# Tuning a Minibinder Against a SAM-Dependent Methyltransferase

The target is a SAM-dependent methyltransferase from Gammaproteobacteria.

Target sequence: MTTRSHHDNVEKQFGSQASAYLTSAVHASGRDLQRLAERLADFPQAKVLDMGCGAGHASFTAAGQVAEVTAYDLSSQMLEVVAAAAKEKGFSNIVTQQGYAETLPFADASFDVVISRYSAHHWHDVGQALREVKRVLKPGGVIIVNGRDVAGSSGT

Starting binder sequence: MSFLISIIKDKDDGKHIKSLIKLIKDEYDDDEEDKFLEEVGEKMREAFKKAKKGEVILIEIRFL

Nothing here is measured in a laboratory: the structures are predicted, and each effect is judged from the computed interface.

## The pairing strand and the helix beside it

The first mutant, V56D+I61L, alters the binder's third strand, which pairs with a target strand. Binder Val56 rests against target Arg31, Asp32 and Arg35, while binder Ile61 meets target Ile143 through both backbone and side chain. One would expect this mutant to bind more weakly than the starting sequence, which remains the working design. Leu61 keeps the old contacts. Asp56 forms a salt bridge with target Arg148 but sits near target Asp32, where repulsion may outweigh that gain.

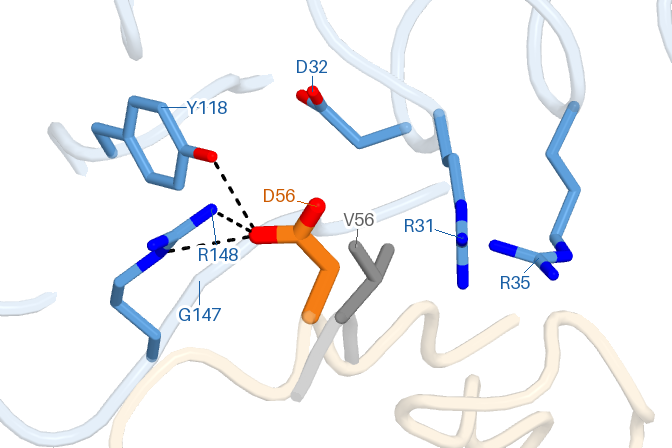
V56D amid target Arg31, Asp32, Arg35 and Arg148, with the old side chain in gray, the new one in orange and target residues in blue. These views use one predicted model apiece and draw its polar contacts as dashes; the text follows the consensus of the predictions, so the two can differ.

L37F enlarges a leucine in the binder's helix that lies against target Leu130 and Arg131. With this substitution, the binder is predicted to bind about as before, and the working design keeps leucine. The ring reaches target Gly127 and Lys134 as well, so the site appears to have room, although broader contact brings no clear benefit here.

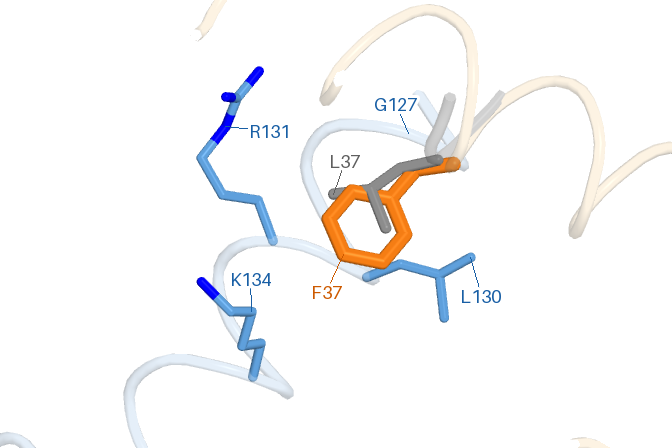
L37F beside target Gly127, Leu130, Arg131 and Lys134.

V56D+F63Y combines the aspartate with a change at binder Phe63, which touches target Lys134 and Leu137 and pairs its backbone with target Gly141. The resulting complex is likely looser than with the working design. Tyr63 retains those contacts and adds a backbone hydrogen bond to target Gly140. Asp56 again lies near target Asp32, making it the natural suspect, though it is never tested alone.

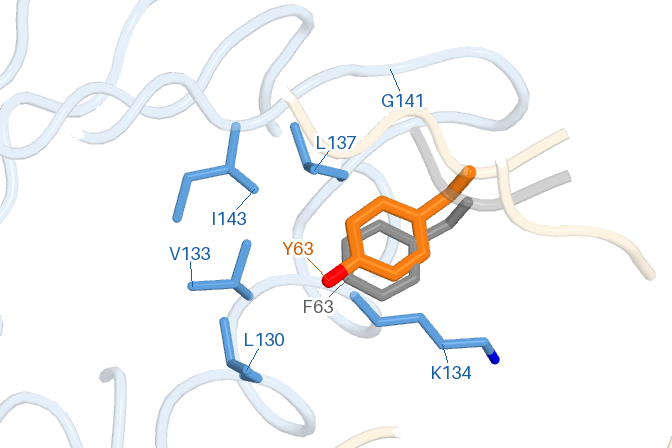
F63Y with target Lys134, Leu137 and Gly141.

F48Y adds a hydroxyl to a ring in the binder's helix that nestles against target Tyr118, Val145, Asn146 and Gly147. Weaker binding is expected than for the working design. Tyr48 hydrogen-bonds to the target backbone at Val145 and Asn146 but loses Tyr118, and binder Ala51 parts from target Asp149. Satisfying the hydroxyl probably draws the ring out of its preferred seat.

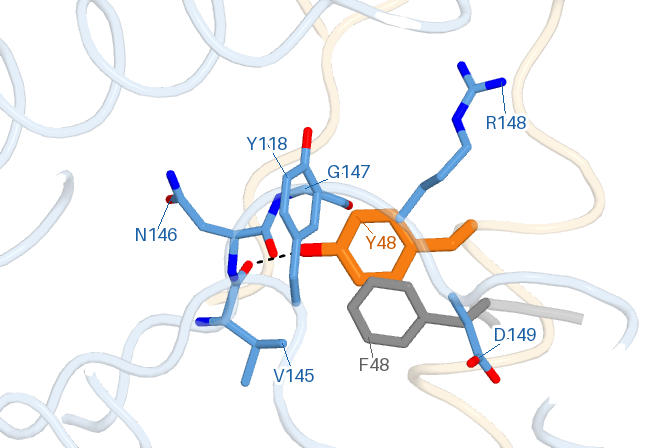
F48Y near target Tyr118, Val145, Asn146 and Gly147.

## Around target Arg131 and Lys134

G14L+E33G replaces binder Gly14, which grazes target Arg35 from the second strand, and binder Glu33, which leans on target Arg131 from the helix. So changed, the binder is predicted to bind less readily. Neither new residue holds a steady contact, and binder Lys11 loses its backbone hydrogen bond to target Arg31. Glycine may both remove a useful side chain and loosen the helix, but Leu14 could share the cost.

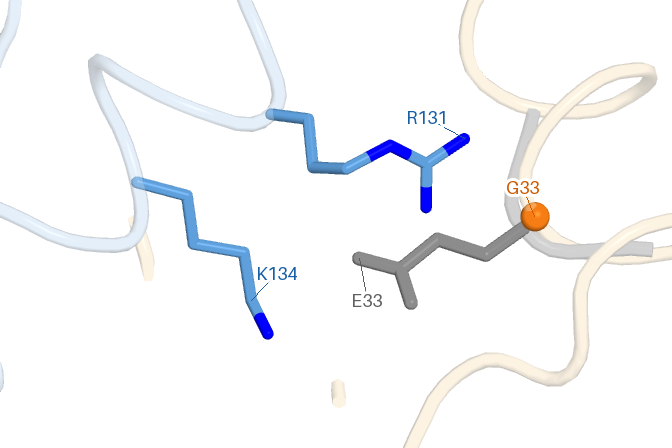
E33G opposite target Arg131 and Lys134.

I57L+F63L changes both ends of the pairing strand. Binder Ile57 shares a backbone hydrogen bond with target Gly147, and binder Phe63 contacts target Lys134, Leu137 and Gly141. The complex bearing both leucines is predicted to be tighter, and this mutant becomes the working design. Leu57 keeps the backbone bond, while Leu63 retains only the packing against Lys134. These contacts do not explain the gain, and neither substitution can be credited alone.

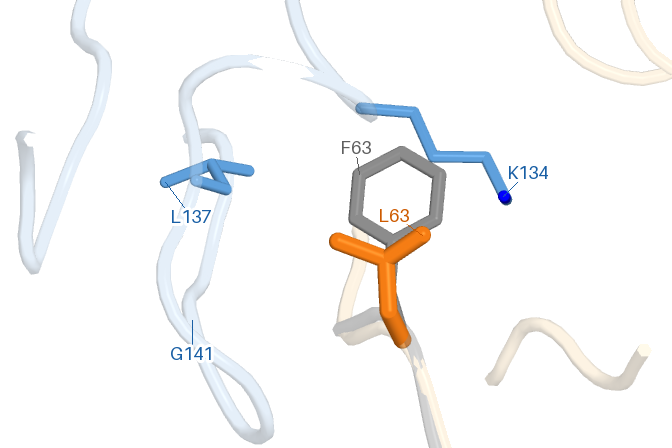
F63L near target Lys134, Leu137 and Gly141, with the old binder laid onto the new pose.

L63N puts a polar amide in place of the binder leucine that now rests on target Lys134. One would expect a weaker hold on the target than the working design has. Asn63 only brushes target Gly141, and binder Ile61 loses its side-chain contact with target Ile143. A nonpolar group at position 63 seems to help seat this end of the strand.

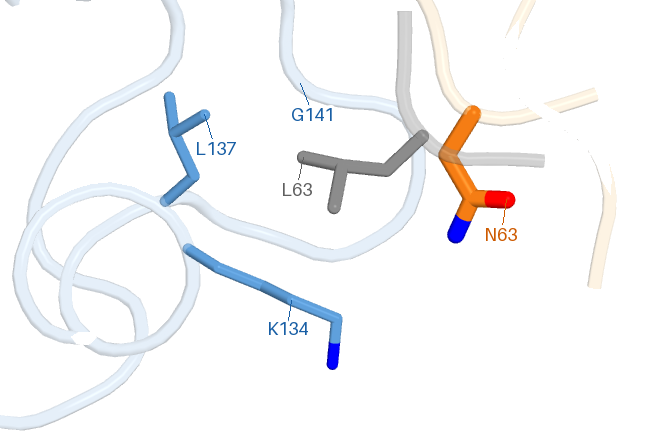
L63N beside target Lys134, Leu137 and Gly141.

K18S+E33R shortens binder Lys18, which skims target His7 and Asn9, and reverses the charge of binder Glu33, now salt-bridged to target Arg131 and Lys134. Carrying this pair, the binder is modelled as binding less readily. Neither replacement keeps a lasting contact, and binder Asp30 loses its backbone hydrogen bond to Arg131. The basic target patch plausibly repels Arg33, although Ser18 may contribute.

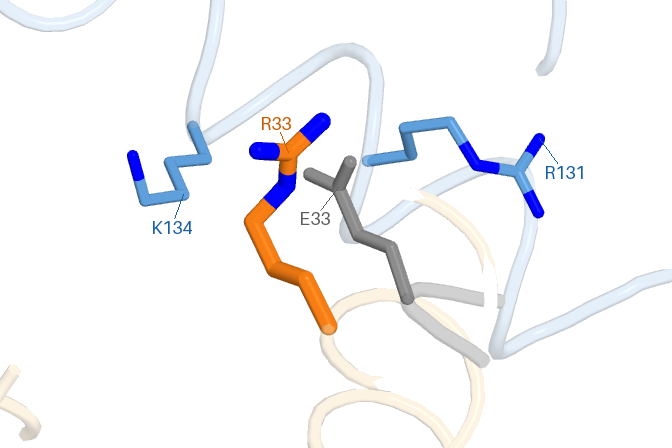
E33R with target Arg131 and Lys134.

## Loops and the charged rim

D12P+K52M alters binder loop residues with only glancing contacts, Asp12 to target Arg31 and Lys52 to target Asp149. The predicted complex is far looser than with the working design. Met52 reaches target Val150, but the whole binder shifts, losing backbone hydrogen bonds to target Arg31 and Arg131. Proline restricts backbone geometry and may distort its loop, though the methionine could also drive the shift.

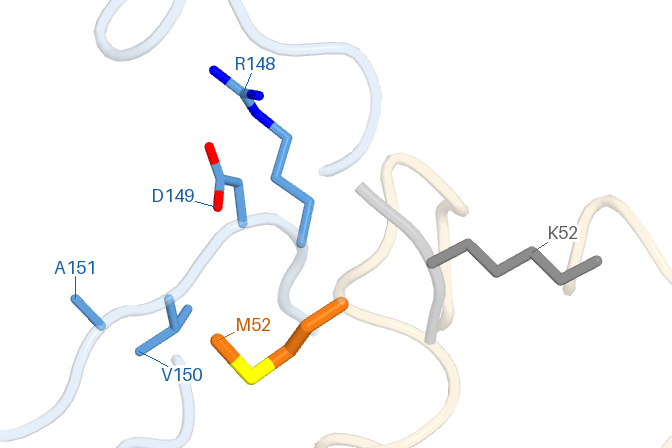
K52M near target Asp149 and Val150, with the old binder laid onto the new pose.

E38Q+R45A removes charges from the binder's helix. Glu38 lies near the like-charged target Asp125 and hydrogen-bonds to the backbone of target Gly127, while Arg45 lightly touches target Tyr118 and Val126. This mutant would be expected to bind more weakly. Gln38 loses the hydrogen bond, and both new residues make only faint contact. Any relief from repulsion apparently fails to repay what the pair gives up.

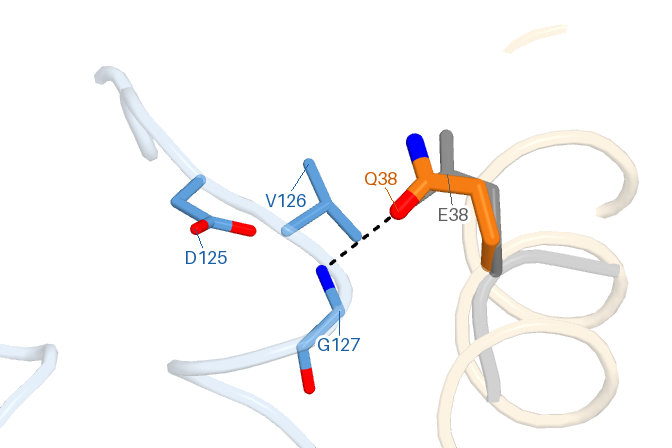
E38Q beside target Asp125, Val126 and Gly127.

E38W+V56Y places aromatic rings at the same glutamate and at binder Val56, which now rests on target Arg31 and Asp32. With these substitutions, the binder is predicted to engage the target less readily. Trp38 lies against target Gly127 without the hydrogen bond, and Tyr56 adds contact with target Arg148. Binder Lys11 and Gly54 lose their backbone hydrogen bonds to Arg31, suggesting that extra bulk disturbs that arginine.

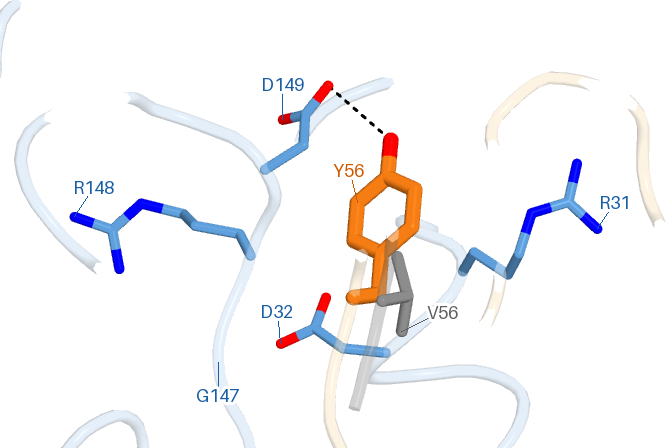
V56Y among target Arg31, Asp32 and Arg148.

D10E lengthens an acid in the binder's first strand that forms a salt bridge with target Arg35. The modelled complex is tighter, so Glu10 joins Leu57 and Leu63 in the working design. The glutamate bridges to both Arg31 and Arg35 of the target, and also gains packing and a backbone hydrogen bond with Arg31. Its extra methylene probably brings the same charge within easier reach of both arginines.

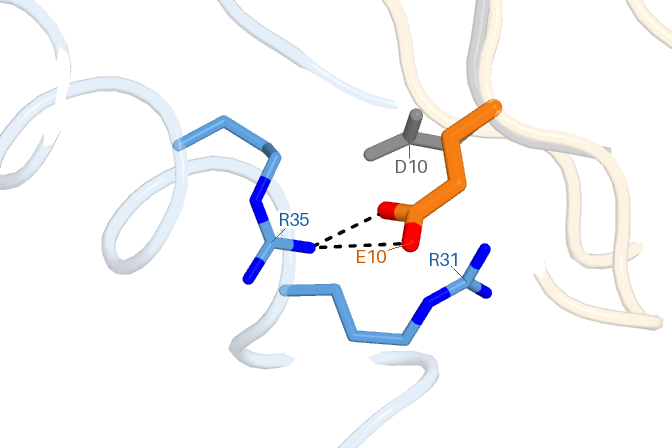
D10E facing target Arg31 and Arg35.

## The helix face and the shared sheet

E38D+F48L shrinks binder Glu38, hydrogen-bonded to target Gly127, and binder Phe48, seated on target Tyr118 and Val145 through Gly147. One would expect far weaker binding than with the working design. Asp38 trades its hydrogen bond for a salt bridge with target Arg131 and lies near target Asp125. Leu48 only skims the surface that the ring covered. Lost packing is a likely cause, although the effects cannot be separated.

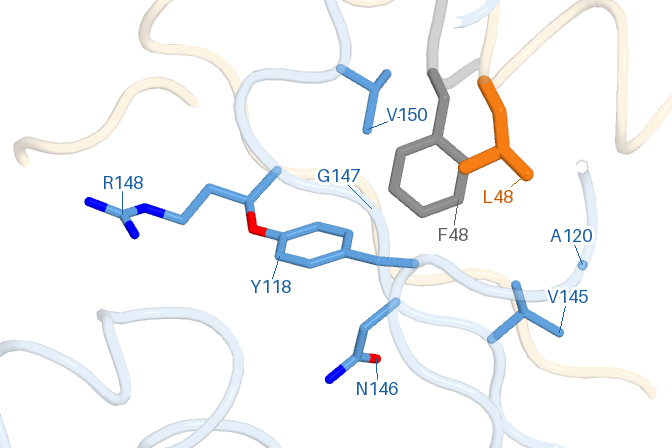
F48L with target Tyr118, Val145, Asn146 and Gly147.

R62Q neutralizes an arginine in the binder's pairing strand that sits close to target Arg39 and hydrogen-bonds to the backbone of target Gly140. The binder is now predicted to bind far less readily. Gln62 keeps the hydrogen bond and removes the like-charge pairing, so the local contacts do not explain the result. Farther away, binder Lys11 releases target Arg31 and binder Glu33 releases target Arg131, hinting at an indirect effect.

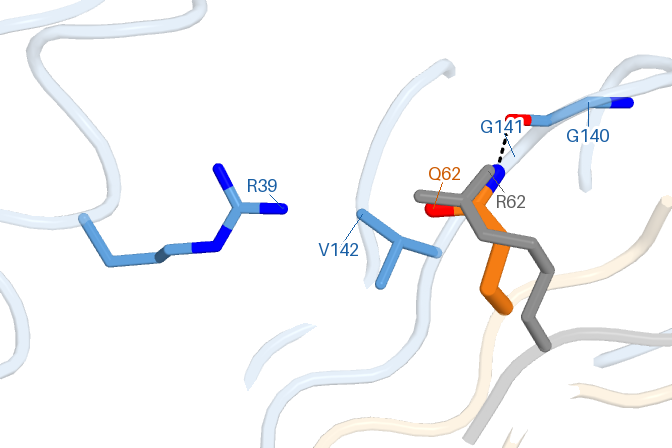
R62Q near target Arg39, Gly140 and Val142.

I61L, this time alone, moves the branch point of the binder side chain that rests on target Ile143. The complex is likely looser than with the working design. Leu61 preserves both the packing and the backbone hydrogen bond, so the contacts offer little explanation. Isoleucine, branched at its beta carbon, generally favors strands and may hold this segment in better shape for pairing.

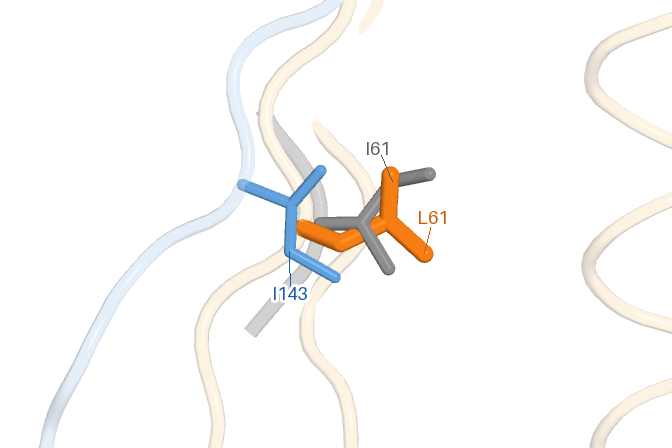
I61L against target Ile143.

V56F+E60I makes the pairing strand more hydrophobic. Binder Val56 touches target Arg31 and Asp32, and binder Glu60 forms a salt bridge with target Arg39. Much weaker binding is expected of this mutant. Phe56 spreads onto target Arg35 and Arg148, and Ile60 touches target Arg39 and Ile144, but the salt bridge is gone. As with Tyr56, binder Lys11 loses its bond to Arg31. Added nonpolar contact seems a poor exchange for these polar interactions.

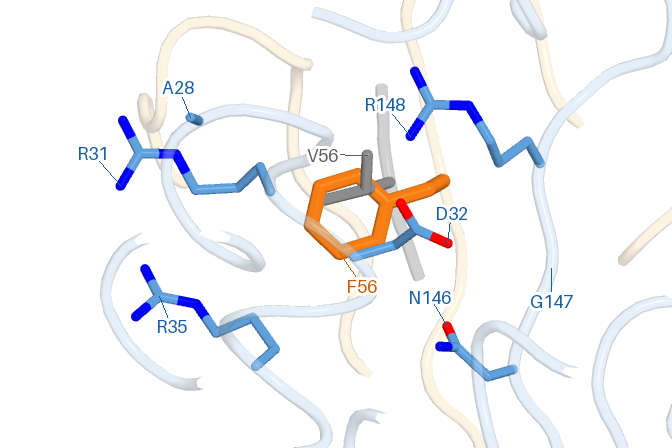
V56F amid target Arg31, Asp32, Arg35 and Arg148.

L37F+M44I changes the binder's helix face, where Leu37 meets target Leu130 and Arg131, and Met44 meets target Val145. With both substitutions, the binder is predicted to bind more readily, and the working design adopts them. Phe37 again adds target Gly127 and Lys134, while Ile44 keeps Val145 and gains target Tyr118 and Trp123. Because L37F alone makes little difference in the starting sequence, the gain plausibly comes from Ile44 fitting against these aromatics, or from the combination, though the background has also changed.

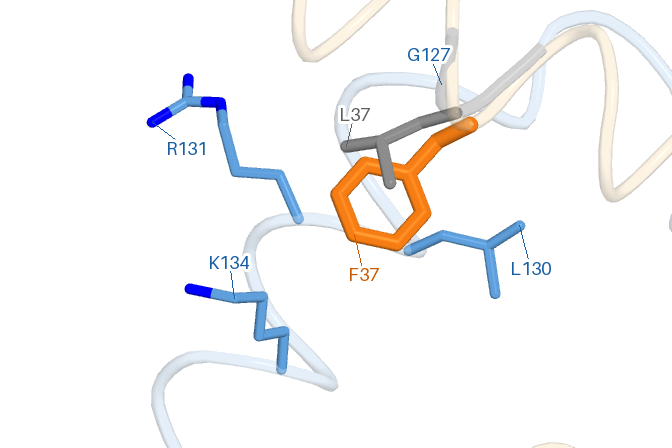
L37F, in the double mutant, beside target Gly127, Leu130, Arg131 and Lys134.

## The whole interface

The best design carries D10E+L37F+M44I+I57L+F63L. Its interface is modelled with confidence, and it is predicted to bind far better than the starting binder.

Final binder sequence: MSFLISIIKEKDDGKHIKSLIKLIKDEYDDDEEDKFFEEVGEKIREAFKKAKKGEVLLIEIRLL

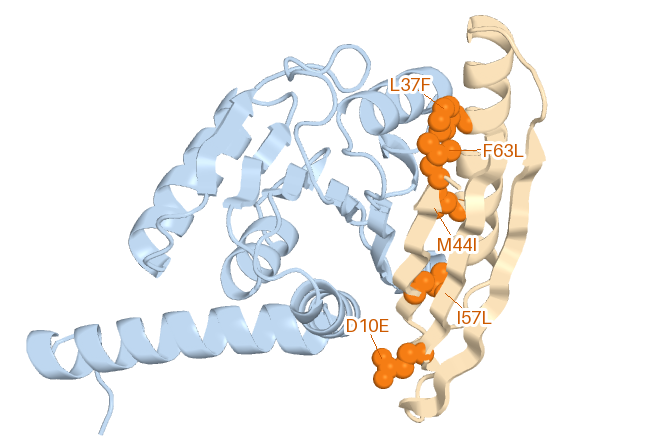
The final complex, with the target in pale blue, the binder in pale orange and side chains that differ from the start as orange spheres.

The predictions favor a binder that extends the target's sheet, pairing the backbone of binder positions 57, 59 and 61 with target Gly147, Val145 and Ile143. Along that binder strand they prefer compact valine at 56, isoleucine at 61 and nonpolar leucine at 63, which enters together with Leu57. They also favor Arg62, despite the positive charge nearby.

On the binder's helix, they favor hydrophobic packing: Phe37 over target Leu130, Ile44 against target Tyr118 and Trp123, and Phe48 across target Val145 through Gly147. Around this core, binder acids suit the target's basic residues, with Glu10 facing Arg31 and Arg35, Glu60 facing Arg39, and Glu33 and Asp34 facing Lys134 and Arg131. Binder Glu38 appears worth keeping for its hydrogen bonding to the target backbone.

In the binder, the predictions argue most directly against Tyr48, Leu61, Gln62 and Asn63, each tested alone. With less certainty, the double mutants argue against an acid or large ring at 56, leucine at 48, loss of glutamate at 33, 38 or 60, and the loop pair Pro12 and Met52. Added contacts are a poor guide on their own, since several mutants gain some, give up existing ones and are predicted to bind more weakly.